# Redesigning a minibinder for a CinA C-terminal domain protein

The target is a CinA C-terminal domain-containing protein from Actinomycetes.

Target sequence: MPDDEPAARRVLGALAERRWTAATAESLTGGLLCARLVDVPGASAVVLGGIVAYATPLKHVLLDVPESLLAERGPVDPDVALAMAHGARGRLGADVGIATTGVAGPDPQDGHPPGTVHVAVVTPMGGRVLSVHLAGDRVRVRAGAVDAALALVLAALRG

Starting binder sequence: SLEERLEELQEQLKSIEKMLVYLAEQIEEIKEEIQEREESPDKSEENQEKIEDLKFLLKFLKRVYEDTEEEKAEIKELIEETKEDIEASQ

This is the structural model for those sequences.
């Protein structure tokens, strides 16, 4: 495979090798992660769907993120990202859940500066979280969050 | 106010400094995993693909780290400018 192959295609290939399905749980990315995966031909065999839980209470309602966690940590938190990934996995019956949450900007949120992003993946083998600070405007932060999620998933699927 | 602005900038700086420490730790852990896999007698295509995927993540994190360092420098300049503005207003 060429080194410049799109990350989404590599993710779908790795999932297909394991015969695993995937679901997304998205906040700041607003559906971009799911769309990036679905752009790949053959995605319907692997990607079950995604849940966009943009408002904080909807992370509980749609994804079963504990209300106490949201109250204590707020929506921009690595443990919330992990809970969102678990939630998508459970709600959609997928083998893998992939979550994004963070602050796209331009304003900070709950004391977190723009560019604060947490991504998580949960597989049958366990969960992994990656936190990053992404530079740039809203568009770049949202796109970079998708890139971070795909990079994390690749590392987690083949480990 | 200028004092509120300074406090906001100082909070942002603390957050970015904590993130840089975290990123440096993640980068080192990934480097160690890559080295372990490269030194392994396992020459399978599967292991080579794992190495490639880890190198992809490493390259991504190094770019994030560099960009975050640049942002830290910008925030430090804004803090100094704001402190000077406060002193000039007294």

Every structure and effect described here comes from computer prediction, not from measurement.

## Thr68 to His

How does changing the binder's Thr68 to His affect predicted affinity? It probably lowers it a great deal. Thr68, on the binder's second helix, rests against the target's His133 and hydrogen bonds to its backbone. With histidine here, the binder cannot be placed on the target with confidence, so there are no new contacts to inspect. The ring may be too large for so close an approach. The starting design remains the parent.

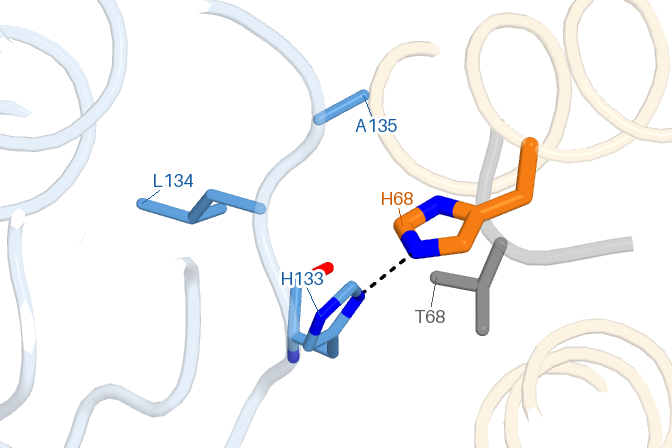
Thr68 to His, with the old side chain in gray, the new one in orange, and the target's His133, Leu134 and Ala135 in blue. In every panel, a dashed line is a polar contact in that particular model; a bond that most other predictions lack is treated as absent in the text.

## Thr68 to Ser

Should we expect the Thr68 to Ser mutant to bind worse than the parent? No, it is predicted to bind better. Serine keeps the hydrogen bond to the backbone of the target's His133, while giving up threonine's methyl group and its packing against that residue. Elsewhere, the binder's Tyr22 loses a hydrogen bond to the backbone of target Ser131, and the binder's Asp53 stops pressing against target Arg158. A gain despite these losses suggests that the site suits a hydroxyl with little bulk around it. Ser68 is carried forward.

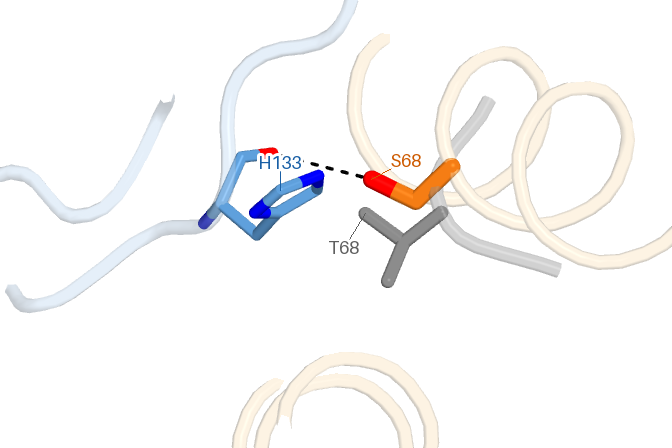
Thr68 to Ser, beside the target's His133.

## Lys50 to Gln

Is the Lys50 to Gln mutant predicted to be a stronger binder than the parent? Yes, stronger. Lys50, on the second helix, hydrogen bonds to the backbone of the target's Ala155 and lies against its Arg158 and Gly159. Glutamine keeps all but the Gly159 contact, and a salt bridge appears between binder Glu33 and target Arg128. Removing a positive charge next to Arg158 plausibly eases repulsion without sacrificing the hydrogen bond. Gln50 joins the parent.

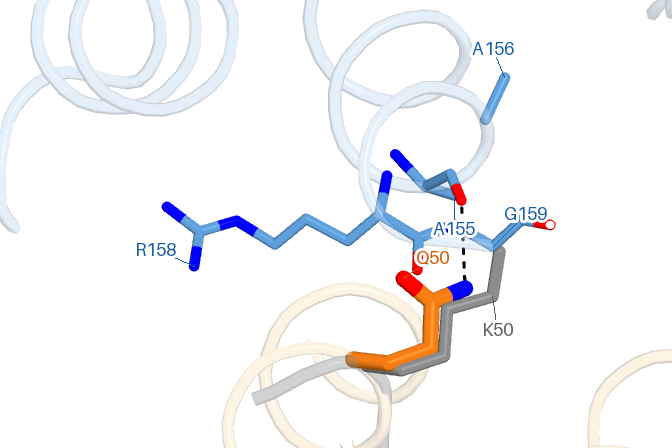
Lys50 to Gln, with the target's Ala155, Ala156, Arg158 and Gly159.

## Leu23 to Met

Is the Leu23 to Met mutant predicted to improve on the parent? Yes, and by a wide margin. Leu23, on the first helix, only grazes the target's Val132, whereas methionine settles against both Val132 and His133. Its longer, unbranched side chain seems able to reach a strand that leucine falls just short of. The second helix gains too: binder Leu57 now meets target Leu152, and binder Phe60 meets target Ala151. This mutant becomes the parent.

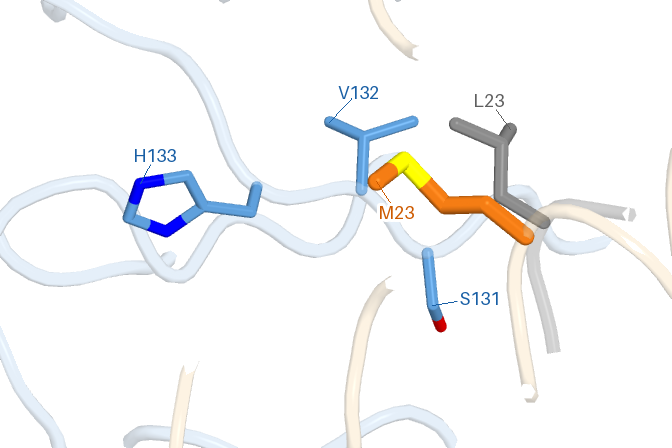
Leu23 to Met, with the target's Ser131, Val132 and His133.

## Ile16 to Val

What is the expected effect of Ile16 to Val on binding? Probably next to none. Ile16, on the first helix, leans on the target's His133, and valine does the same with one carbon fewer. The binder's Tyr22 loses touch with target Ser131, at no apparent cost. Either branched hydrophobic side chain seems adequate here, and the parent keeps Ile16.

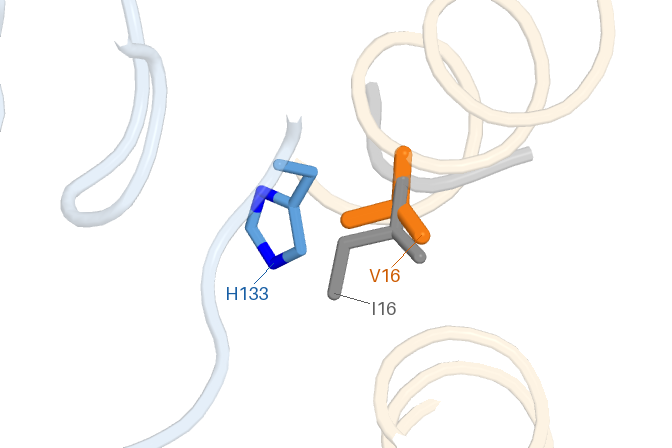
Ile16 to Val, next to the target's His133.

## Met23 to Gly

How does Met23 to Gly change the modelled affinity? It probably lowers it. With no side chain, position 23 loses its hold on the target's Val132 and His133 and makes no lasting contact. Binder Leu57 also parts from target Leu152. This fits the idea that reaching the strand matters, although glycine may also loosen the binder's helix. Met23 stays.

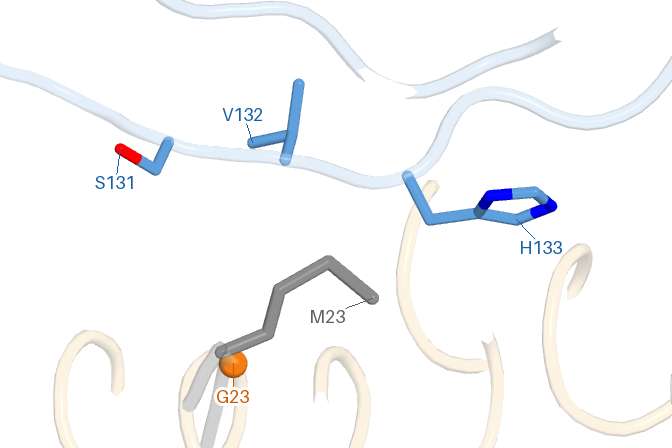
Met23 to Gly, with the target's Ser131, Val132 and His133.

## Glu46 to Asp

Would the Glu46 to Asp mutant be expected to bind worse than the parent? No, it is predicted to bind about as well. Glu46, on the second helix, forms a salt bridge with the target's Arg18, and the shorter aspartate finds no stable partner on the target. The bridge apparently adds little, as is common for charge pairs that water can reach. The parent retains Glu46.

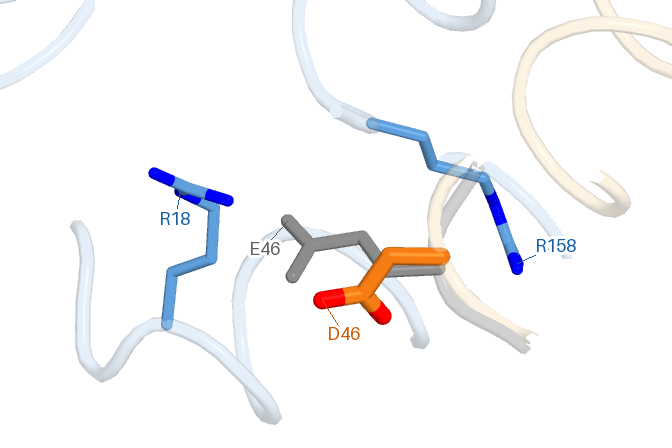
Glu46 to Asp, with the target's Arg18 and Arg158.

## Lys59 to Arg

Does Lys59 to Arg make a stronger binder in the predictions? No, an equivalent one. Lys59, on the second helix, has no consistent contact with the target, and arginine merely brushes the target's Met1. Keeping the same charge at the fringe of the interface would be expected to do little. The parent is unchanged.

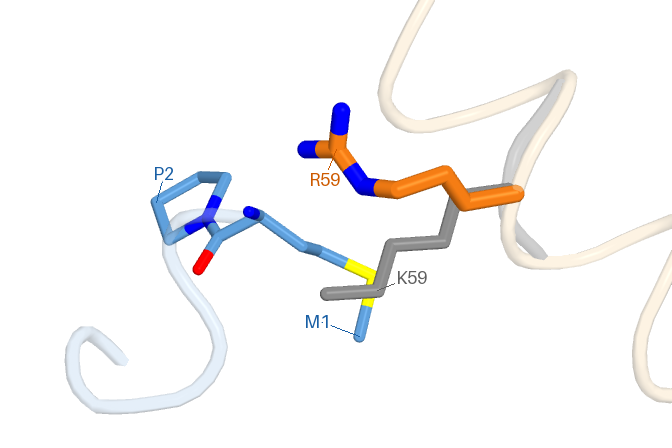
Lys59 to Arg, with the target's Met1 and Pro2.

## Ile16 to Ala and Phe56 to Glu

Is the mutant combining Ile16 to Ala with Phe56 to Glu a predicted improvement? No, it is a step backward. Alanine no longer reaches the target's His133. Phe56, on the second helix, covers the target's Ala7, Arg10 and Ala151, while glutamate only skims Arg10 despite their opposite charges. Both changes remove packing, so either or both could be responsible. Neither is kept.

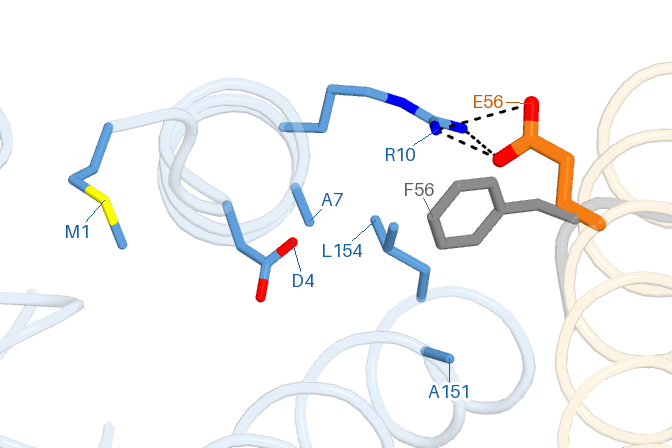
Phe56 to Glu, with target residues including Ala7, Arg10, Ala151 and Leu154.

## Leu57 to Glu

What binding outcome is expected from Leu57 to Glu? Probably weaker binding. The binder's Leu57 nestles against Ala151, Leu152 and Ala155 on a target helix. Glutamate keeps both alanine contacts and forms a salt bridge with target Arg128, but loses Leu152. Meanwhile the binder's Glu33 and Glu46 lose their bridges to the target's Arg128 and Arg18, respectively. The new bridge seems only to replace an existing one, at the price of putting a charge on a nonpolar patch. Leu57 stays.

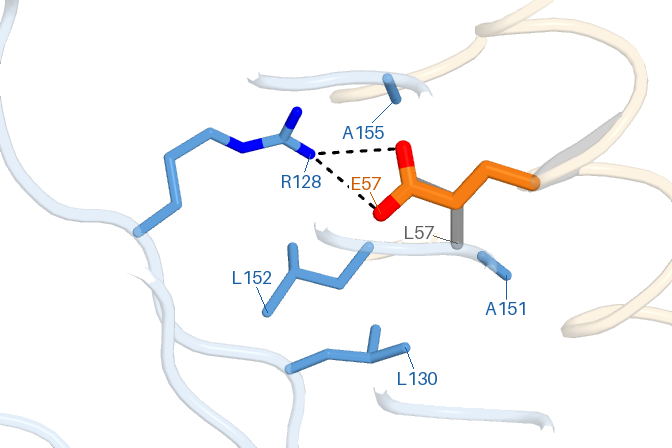
Leu57 to Glu, with the target's Arg128, Leu130, Ala151, Leu152 and Ala155.

## Phe56 to Tyr

What does Phe56 to Tyr do to computed affinity? It probably leaves it about the same. Tyrosine still lies over the target's Ala7 and Ala151, though no longer against Arg10, and binder Leu57 slips away from target Leu152. An aromatic ring over the two alanines may be what counts, with the hydroxyl offering no net benefit. The parent keeps Phe56.

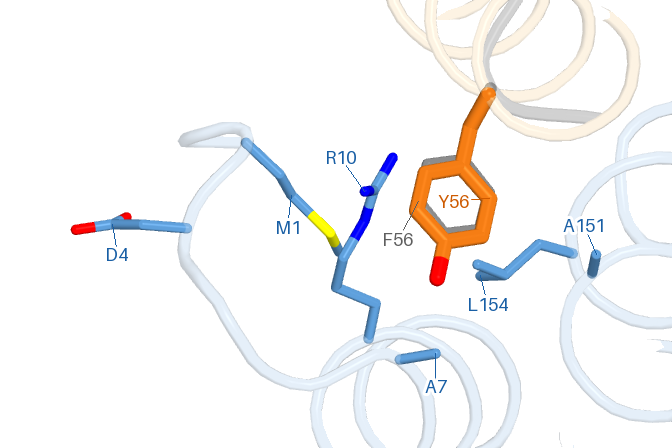
Phe56 to Tyr, with target residues including Ala7, Arg10 and Ala151.

## Phe60 to Lys

Should the Phe60 to Lys mutant be expected to bind worse than the parent? No, the two are predicted to be about level. Phe60, on the second helix, lies across the target's Asp147, Ala148 and Ala151. Lysine trades these contacts for a salt bridge with target Asp4, and binder Glu71 gains a hydrogen bond to the backbone of target Gly136. The polar gains may offset the lost packing, or the ring may contribute little to begin with. Phe60 remains.

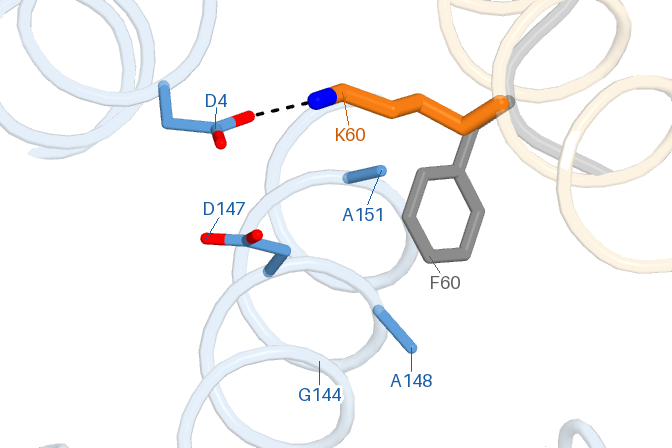
Phe60 to Lys, with the target's Asp4, Gly144, Asp147, Ala148 and Ala151.

## Gln26 to His and Leu61 to Trp

Is the mutant with Gln26 to His and Leu61 to Trp predicted to be a stronger binder? No, a far weaker one. Gln26, on the first helix, touches the target's Ser131 and hydrogen bonds to its backbone, while histidine contacts target Leu130 instead. On the second helix, Leu61 touches only Leu130, but tryptophan also spreads onto the target's Val132, Ala148 and Ala151.

The whole binder shifts. Its Leu54 and Leu57 pick up the target's Arg158 and Leu154, respectively, but its Met23 leaves target His133, and its Glu33 and Glu46 lose their salt bridges. The bulky tryptophan may wedge the binder out of place, although its effect cannot be separated from that of the histidine. Both changes are dropped.

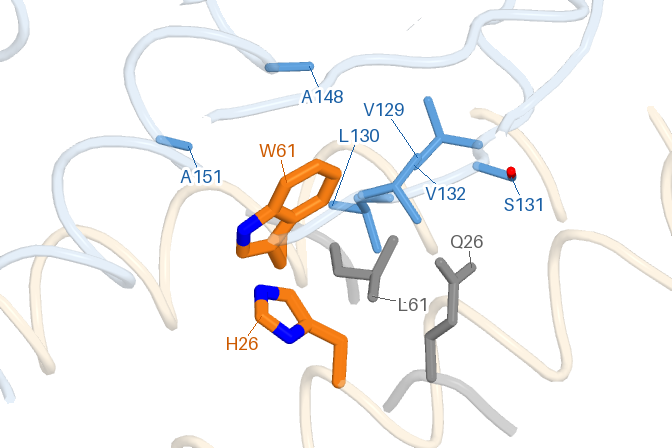
Gln26 to His and Leu61 to Trp, with target residues including Leu130, Ser131, Val132, Ala148 and Ala151.

## Ser15 to Gly and Lys59 to Arg

Are Ser15 to Gly and Lys59 to Arg together predicted to improve on the parent? Yes, they are. Ser15, on the first helix, sits against Pro113 in a target loop, which glycine hardly touches. Yet the binder's Ile16 now reaches Pro113, its Met19 gains target Thr116, and its Phe56 gains target Leu154. Position 59 has no persistent target contact before or after.

Lys59 to Arg alone makes little difference to this same parent, which points to Gly15, though the two may act together. Removing the serine side chain perhaps lets its neighbors settle closer to the target. Both changes are carried forward.

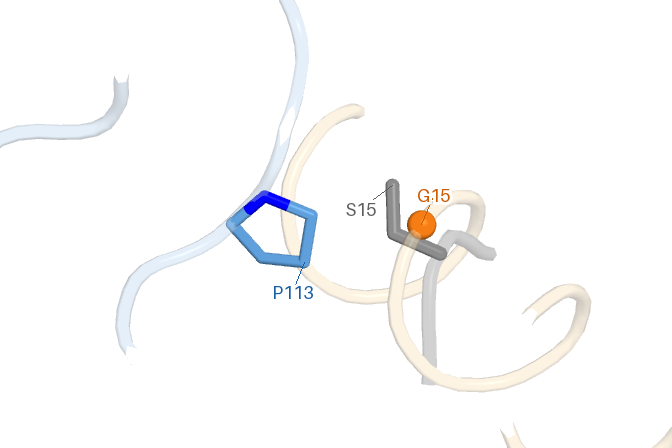
Ser15 to Gly, beside the target's Pro113.

## Phe60 to Leu

What is the expected result of Phe60 to Leu? Probably unchanged binding. In the current parent, Phe60 contacts the target's Asp147 and Ala148, and leucine reaches both. Together with the lysine result, this suggests that the position does not need an aromatic ring. Phe60 is retained.

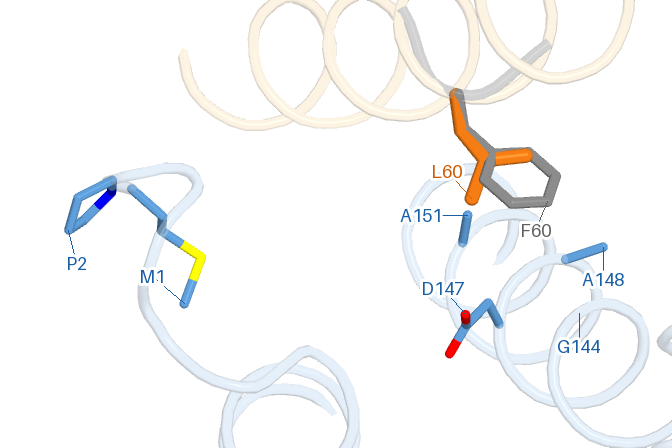
Phe60 to Leu, with target residues including Gly144, Asp147, Ala148 and Ala151.

## The final design

The best design carries Ser15 to Gly, Leu23 to Met, Lys50 to Gln, Lys59 to Arg and Thr68 to Ser. It is predicted to bind far better than the starting design, and its interface is modelled with confidence.

Final sequence: SLEERLEELQEQLKGIEKMLVYMAEQIEEIKEEIQEREESPDKSEENQEQIEDLKFLLRFLKRVYEDSEEEKAEIKELIEETKEDIEASQ

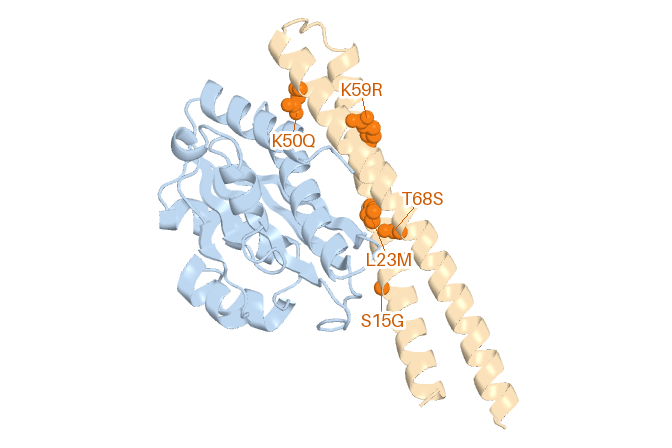
The final complex, with the target in pale blue, the binder in pale orange, and the side chains that differ from the start as orange spheres.

## What this target wants from a binder

The predictions favor a close fit along the target strand from Leu130 to Leu134. On the binder, that means a long, flexible hydrophobic side chain at position 23, where methionine beats leucine and glycine, and a small hydroxyl at 68 to hydrogen bond to the backbone of target His133. The binder's Ile16, Met19, Gln26, Leu61, Val64 and Glu71 complete this contact. Glycine is favored at 15, facing target Pro113, at least in the company of binder Arg59.

Over the target's helical surface around Ala7, Ala151 and Ala155, the predictions favor nonpolar cover, with leucine at binder position 57 and probably an aromatic ring at 56. Beside target Arg158, neutral glutamine does better than lysine at binder position 50, while the binder's Glu49 and Asp53 supply salt bridges. Binder positions 46, 59 and 60 tolerate the changes tried.

The predictions argue against histidine at 68, glycine at 23 and a negative charge at 57. They also disfavor stripping the packing from 16 and 56 together, or pairing histidine at 26 with tryptophan at 61. A new salt bridge or a broader contact appears to be a poor trade when it disrupts the fit elsewhere.